Interviewer: A phenylalanine on one of the target's helices offers an aromatic ring for a binder to grip. The protein is from Hahella, in the thiol-disulfide isomerase and thioredoxin family.

Its sequence is: MRTFKLYGTLGCHLCDLAEEVINDVLEANPDALNFITLAKVDISDSDDLMTAYAERIPVLACAETQAELAWPFDHQAFVNFLNQNLR

Our starting nanobody, numbered sequentially, is: QVQLVESGGGLVQAGDSLTLSCAASGRAISALGFGWFRQHPGKEREFVASISSKGSTTYYADSVKGRFTISRDDVKNMVYLQMNSLKPEDTAVYYCAAGLEFDELTEEEEYAYWGQGTQVTVSS

Modelled complex:
């Protein structure tokens, strides 16, 4: 089971677009949830997260591998990122 | 954790048939799409065939269409590649791969898990 976090904040239009891509994939392939956990993280809740991410959101990260996928990404790029971090 | 083990490779003559098998072990195997890739000496791996997690959709590289058939048996957690009318150009190491699918499963980046490979040699 791999943990993915989508870093973003409220009022971020690009973050909303990234979430739409992710939701489209998971709705089309809900069996992915047998292998991954996905959580949204609001960076405004942490000074450390703001320092790390404020100029780069939205960013998708895998907690276990520390790999990151920066916006923009399409549906296939998201799935490729999942598979590359399941290895 | 998913593990894949290929078998069935060997030396055959041009025109012969051969069946490759991929034994999958781990959890949620039926939720994964599967593919076969091959690697010619000194070349990058290339896509051969893929089959969706539901088993309803298959894709083939142009070079193998009509000659190769991919199939899966989710009761046995086996994936097969039936190779007919083999040519010397089919000589390669064949790899089974598995991953989460969104679309056609034709690219290496779409696969999380890989087997060790099995050698197929087709003599003229």
């Amino acid at each position: 089971m791999r943990t993915f976090k989508l870093y973003g904040t409220l009022g971020c239009h690009l973050c909303d677009l990234a979430e739409e891509v992710i939701n489209d994939v998971l709705e089309a392939n809900p069996d992915a949830l047998n292998f991954i956990t996905l959580a949204k993280v609001d960076i405004s809740d942490s000074d450390d997260l703001m320092t790390a991410y404020a100029e780069r959101i939205p960013v998708l990260a895998c907690a276990e591998t520390q790999a990151e996928l920066a916006w923009p990404f399409d549906h296939q790029a998201f799935v490729n990122f999942l598979n590359q971090n399941l290895r | 954790q998913v593990q894949l083990v290929e078998s069935g490779g060997g030396l055959v003559q041009a025109g012969d048939s051969l069946t490759l098998s991929c034994a999958a072990s781990g959890r949620a195997i039926s939720a994964l799409g599967f593919g076969w890739f091959r690697q010619h000496p000194g070349k990058e791996r290339e896509f051969v065939a893929s089959i969706s997690s539901k088993g309803s959709t298959t894709y083939y590289a142009d070079s193998v269409k009509g000659r190769f058939t991919i199939s899966r048996d989710d009761v046995k957690n086996m994936v097969y590649l039936q190779m007919n009318s083999l040519k010397p150009e089919d000589t390669a190491v064949y790899y089974c791969a598995a991953g989460l699918e969104f679309d056609e499963l034709t690219e290496e980046e779409e696969y999380a898990y890989w087997g060790q490979g099995t050698q197929v040699t087709v003599s003229s």

How do they meet?

Designer: All structures and outcomes here are computed, not measured. That ring, target Phe35, touches the binder's Ala28 and Leu32 in CDR1 and Leu100 in CDR3. Binder Phe102 covers a neighbouring patch, and Lys54 in CDR2 forms a salt bridge with target Asp31.

Interviewer: Should L100I with F102P and Y111R be avoided?

Designer: Yes, predicted binding drops sharply, leaving no reliable pose. All are in CDR3. Leu100 lies against target Ala32, Phe35, Leu82 and Leu86, and Phe102 against Val25, His75 and Val79, while Tyr111 only grazes Asn83. Reshaping both hydrophobic anchors probably spoils the fit.

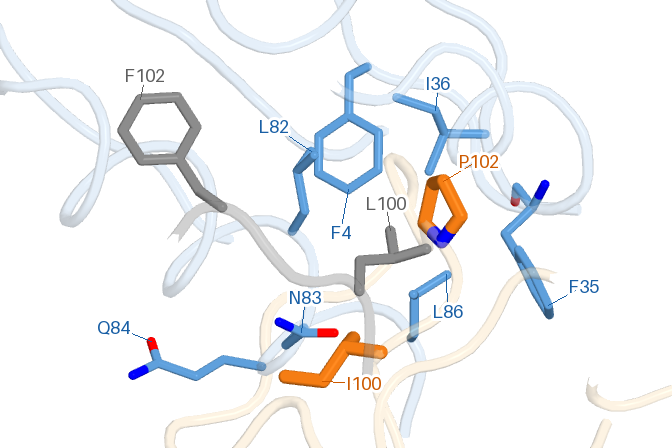
L100I and F102P overlaid on the earlier pose near target Phe35 and Leu82, with old side chains gray, new ones orange and target residues blue. Here and below, any dashes link polar atoms that lie close in one sampled model; the text follows the consensus of the predictions, so the two can differ.

Interviewer: Does L32K with G99A weaken binding?

Designer: Yes, greatly, in the prediction, and the placement becomes uncertain. Lysine puts a charge where Leu32 meets target Phe35. Gly99 in CDR3 only brushes Asn83, but alanine could restrict the loop.

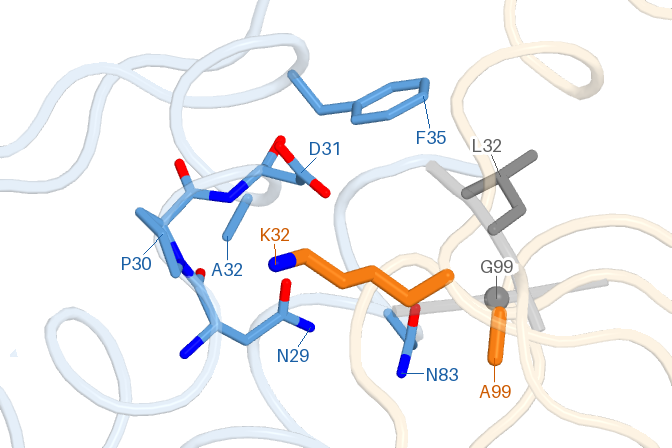
L32K and G99A overlaid on the earlier pose near target Phe35 and Asn83.

Interviewer: What's the verdict on A31L with Y113P?

Designer: Unfavorable: far weaker predicted binding, with no dependable pose. Ala31 in CDR1 sits against target Asp31, where leucine may be too bulky. Proline removes the CDR3 ring that touches target Leu86 and constrains the backbone.

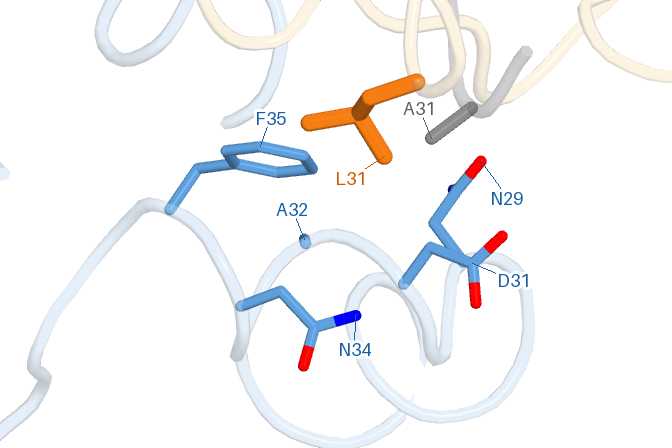
A31L near target Asp31 and Phe35.

Interviewer: Is binding better after L100D, E109Y and E110K, or not?

Designer: Not. It's predicted to be much worse, with no settled pose. Aspartate brings charge to Leu100's hydrophobic seat. Further along CDR3, Glu109 rests on target Asn80, and lysine reverses the charge of Glu110, which hydrogen-bonds to Gln76. Any of these could contribute.

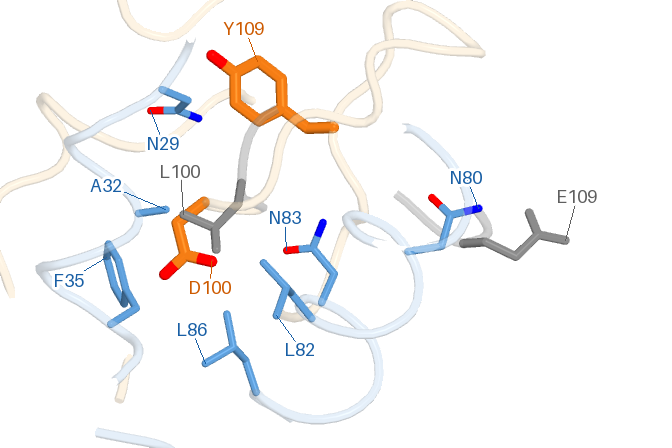
E109Y and L100D overlaid on the earlier pose near target Asn80 and Phe35.

Interviewer: Are L32F, E110F and A112G together harmful or helpful?

Designer: Very harmful, as modelled, and no convincing complex emerges. Phe32 may crowd target Phe35, the Phe110 side chain cannot hydrogen-bond to Gln76, and Gly112 lacks the methyl group that touches Asn83 and Leu86.

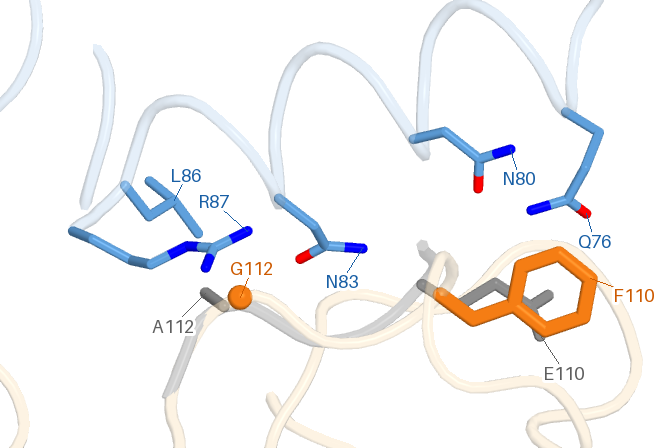
E110F and A112G near target Gln76, Asn83 and Leu86.

Interviewer: Does the mutant with S56G and E110Q enhance binding?

Designer: Yes, it's predicted to, and it becomes the current lead. Position 56 in CDR2 has no lasting contact either way. Gln110 loses the hydrogen bond to target Gln76 but still lies against it and keeps the backbone bond to Asn83. Shedding a charge may suit this acidic target, though the contacts don't explain the gain.

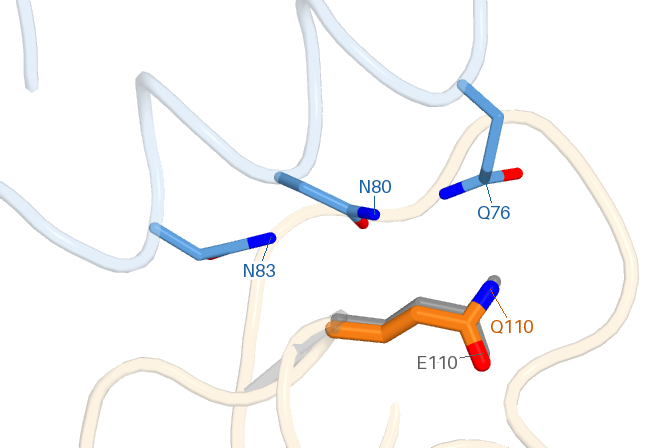
E110Q near target Gln76, Asn80 and Asn83.

Interviewer: Should G99R with L100K and F102I be avoided?

Designer: Yes, computed binding falls steeply and the pose is unresolved. Arginine adds bulk at Gly99, lysine puts charge among Leu100's nonpolar partners, and isoleucine replaces the ring on target Val25. Their effects can't be separated here.

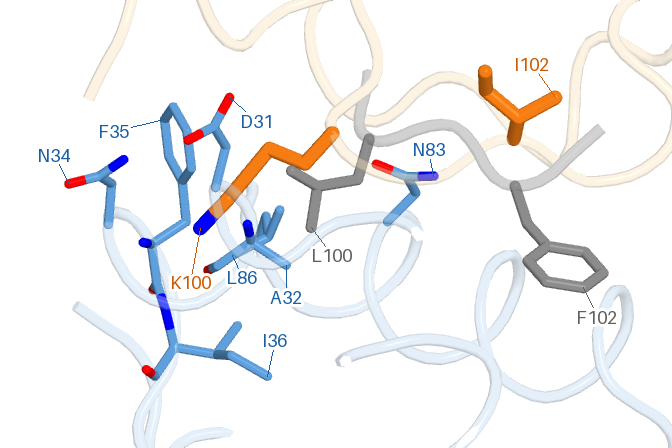
F102I and L100K overlaid on the earlier pose near target Ala32, Phe35 and Leu86.

Interviewer: Does A28G with G55R and E101D weaken binding?

Designer: No, it's predicted to strengthen it, and this mutant takes over as the current lead. Gly28 eases away from target Asn34 and Phe35, Asp101 in CDR3 loses a backbone hydrogen bond to Asn29, and position 55 in CDR2 stays clear. However, the binder's framework Val2 now reaches Phe35, while its Ala31 backbone and Lys54 engage Asn29. Smaller side chains may let the loops settle differently.

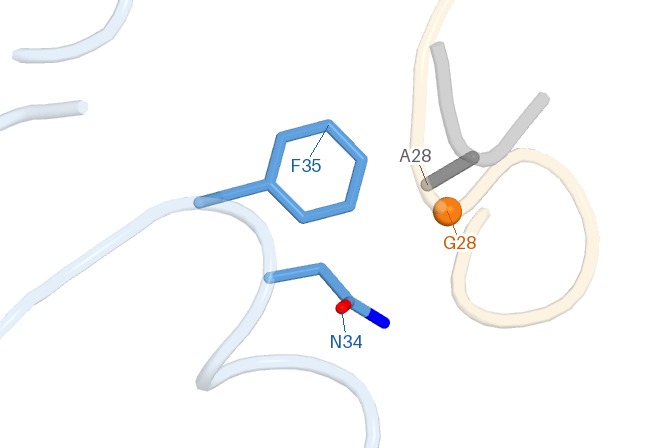
A28G near target Asn34 and Phe35.

Interviewer: What's the verdict on S53L with D101E?

Designer: Unfavorable: weaker predicted binding. Ser53 in CDR2 skims target Asn29, whereas leucine makes no lasting contact. Glu101, like aspartate, only brushes Asn29 and Val79. Binder Ala31 and Lys54 lose Asn29, and Phe102 loses target Ala28, so added bulk may shift the loops.

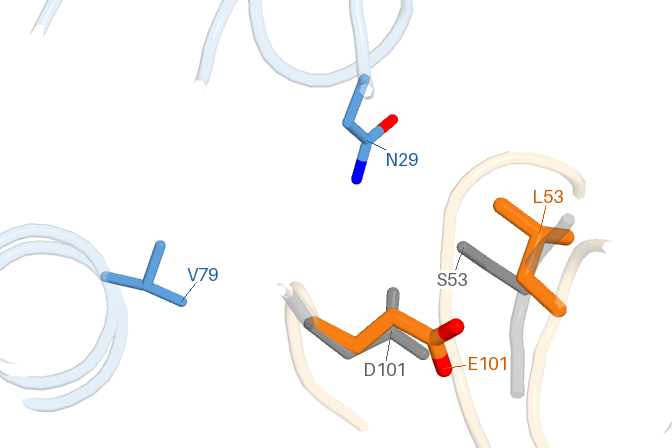
D101E and S53L near target Asn29 and Val79.

Interviewer: Is binding better after G28A, D101E and Q110E, or not?

Designer: Not. The prediction is worse. These reversions restore the binder's Ala28 contact with target Asn34 and Phe35, and Glu101's backbone bond to Asn29. Glu110 bonds to Gln76, where the current lead's glutamine now bonds to Asn80. But the contacts gained by binder Val2, Ala31 and Lys54 vanish, suggesting they matter more.

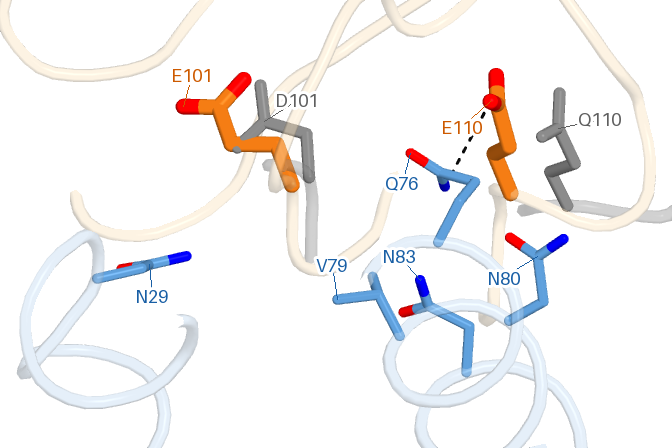
Q110E and D101E near target Asn29, Gln76 and Asn80.

Interviewer: Is L100V with F102W harmful or helpful?

Designer: Severely harmful, by prediction. Val100 keeps target Ala32 and the backbone bond to Asn83 but no longer reaches Phe35, Leu82 or Leu86. Trp102 spreads onto Asp24 and Val79, which apparently cannot make up for the shorter anchor.

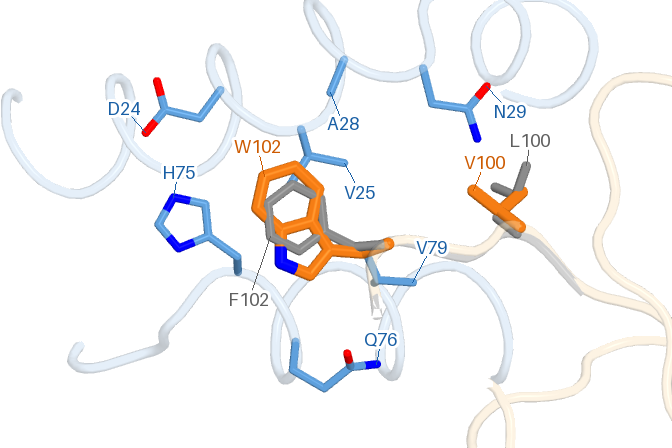
L100V and F102W near target Val25, His75 and Val79.

Interviewer: Does the mutant with L105Y and Y113R enhance binding?

Designer: No, it greatly reduces modelled binding. Leu105 in CDR3 hardly meets target Gln76, and tyrosine rests on Val79 instead. Tyr113, which in the current lead lies against Phe35, gives way to an arginine bonded to Leu86's backbone. Losing that aromatic contact is a plausible cause.

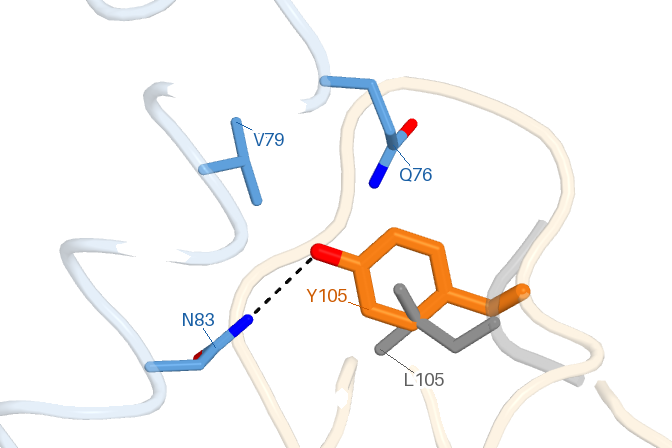
L105Y near target Gln76 and Val79.

Interviewer: Should I29L with F102I and E104G be avoided?

Designer: No, predicted binding improves, making this the current lead. Ile102 keeps target Val25 and His75 and trades Ala28 for Val79, so this patch seems not to need a ring. Binder positions 29 in CDR1 and 104 in CDR3 stay out of steady contact, yet Ser30 gains a hydrogen bond to target Asp31, and Asp101 a backbone bond to Asn29. No single mutation can take the credit.

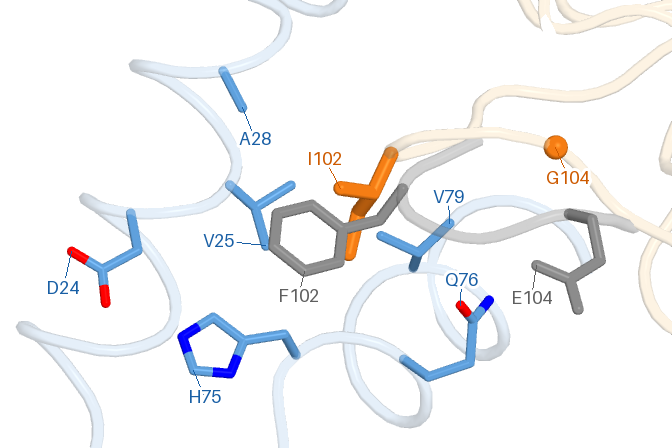
F102I and E104G near target Val25, His75 and Val79.

Interviewer: Does S53L with I102V weaken binding?

Designer: Yes, it's expected to. The shorter Val102 holds only target Val25, letting go of His75 and Val79. Leu53 now touches Asn29 and Gln110 settles against Asn80, but Lys54 loses both Asn29 and its salt bridge to Asp31. Either loss could matter.

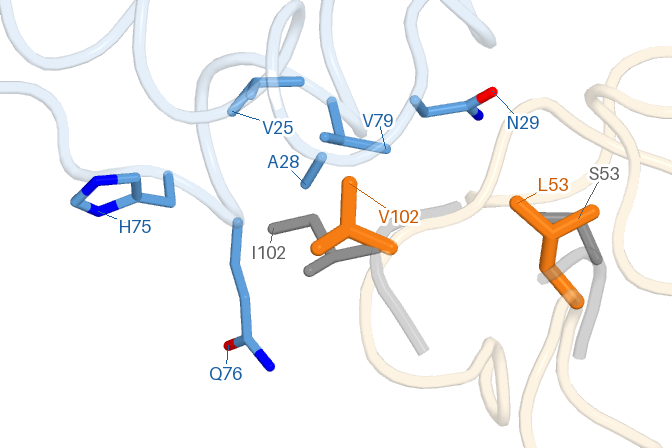
I102V and S53L near target Val25, Asn29 and Val79.

Interviewer: What's the verdict on S53Y with Y113F?

Designer: Unfavorable: predicted binding declines. Tyr53 presses against and hydrogen-bonds to target Asn29 and Asp31. Phe113 keeps Phe35 and adds Leu86, and Ile102 gains target Ala28. However, binder Lys54 loses Asn29 and Asp31, and Ser30 loses its bond. Tyrosine seems to displace better partners.

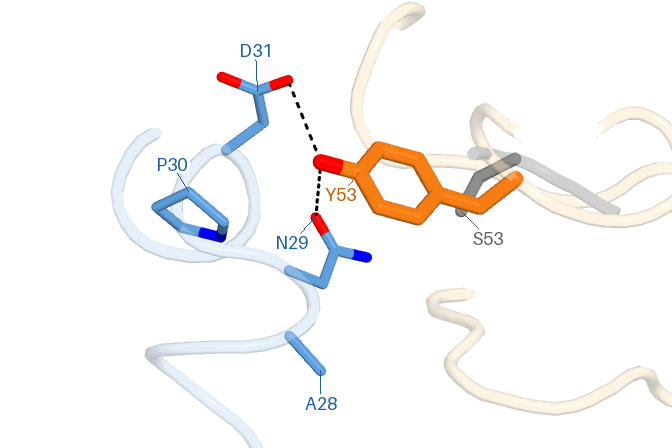
S53Y near target Asn29 and Asp31.

Interviewer: Is binding better after L100Y with Y113I, or not?

Designer: Not. It's far worse in the prediction, with no trustworthy pose. Tyrosine may be too large for Leu100's seat, and isoleucine removes another ring contact with target Phe35.

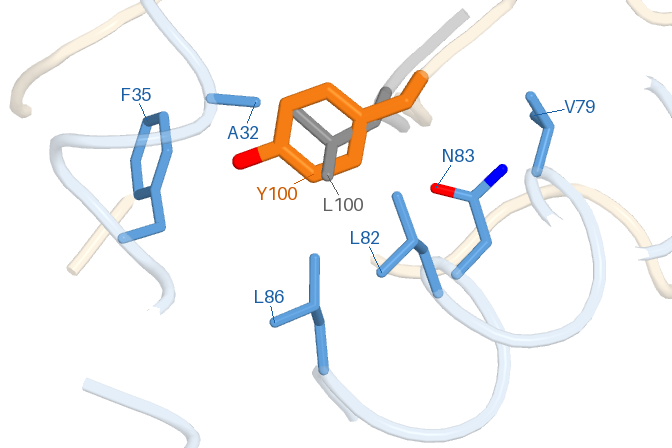
L100Y near target Phe35, Leu82 and Leu86.

Interviewer: Which design comes out best overall?

Designer: The one carrying A28G, I29L, G55R, S56G, E101D, F102I, E104G and E110Q. Its modelled interface is confident, and its predicted binding is far better than the start's.

Its sequence is: QVQLVESGGGLVQAGDSLTLSCAASGRGLSALGFGWFRQHPGKEREFVASISSKRGTTYYADSVKGRFTISRDDVKNMVYLQMNSLKPEDTAVYYCAAGLDIDGLTEEEQYAYWGQGTQVTVSS

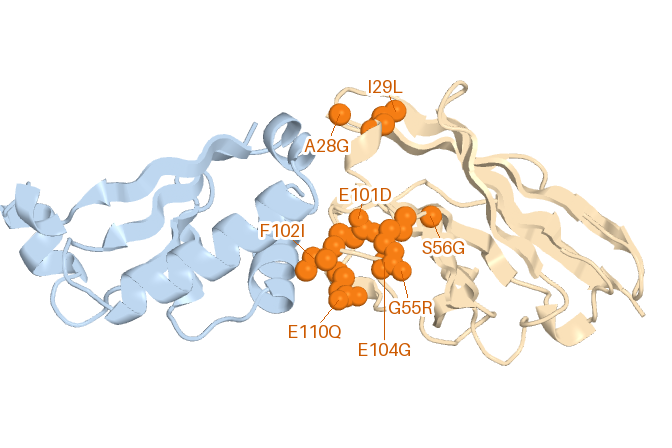
The final complex, with the target pale blue, the binder pale orange and side chains that differ from the start as orange spheres.

Interviewer: What does this target want from a binder?

Designer: The predictions favor a hydrophobic collar around target Phe35, formed by binder Val2, Ala31, Leu32, Leu100 and Tyr113. Every mutant replacing Leu100 fares far worse, though always alongside other mutations. Position 102 suits a nonpolar side chain long enough to span target Val25, His75 and Val79, such as isoleucine.

At the polar rim, they favor binder Ser30 and Lys54 engaging target Asp31, neutral Gln110 bonding to Asn80, and backbone bonds to Asn29, Asn83 and Arg87. The best design also keeps binder positions 28 and 101 small, with glycine and aspartate. The predictions disfavor charge in the hydrophobic collar, proline at CDR3 contacts, and bulk at position 53 that may push Lys54 off the target.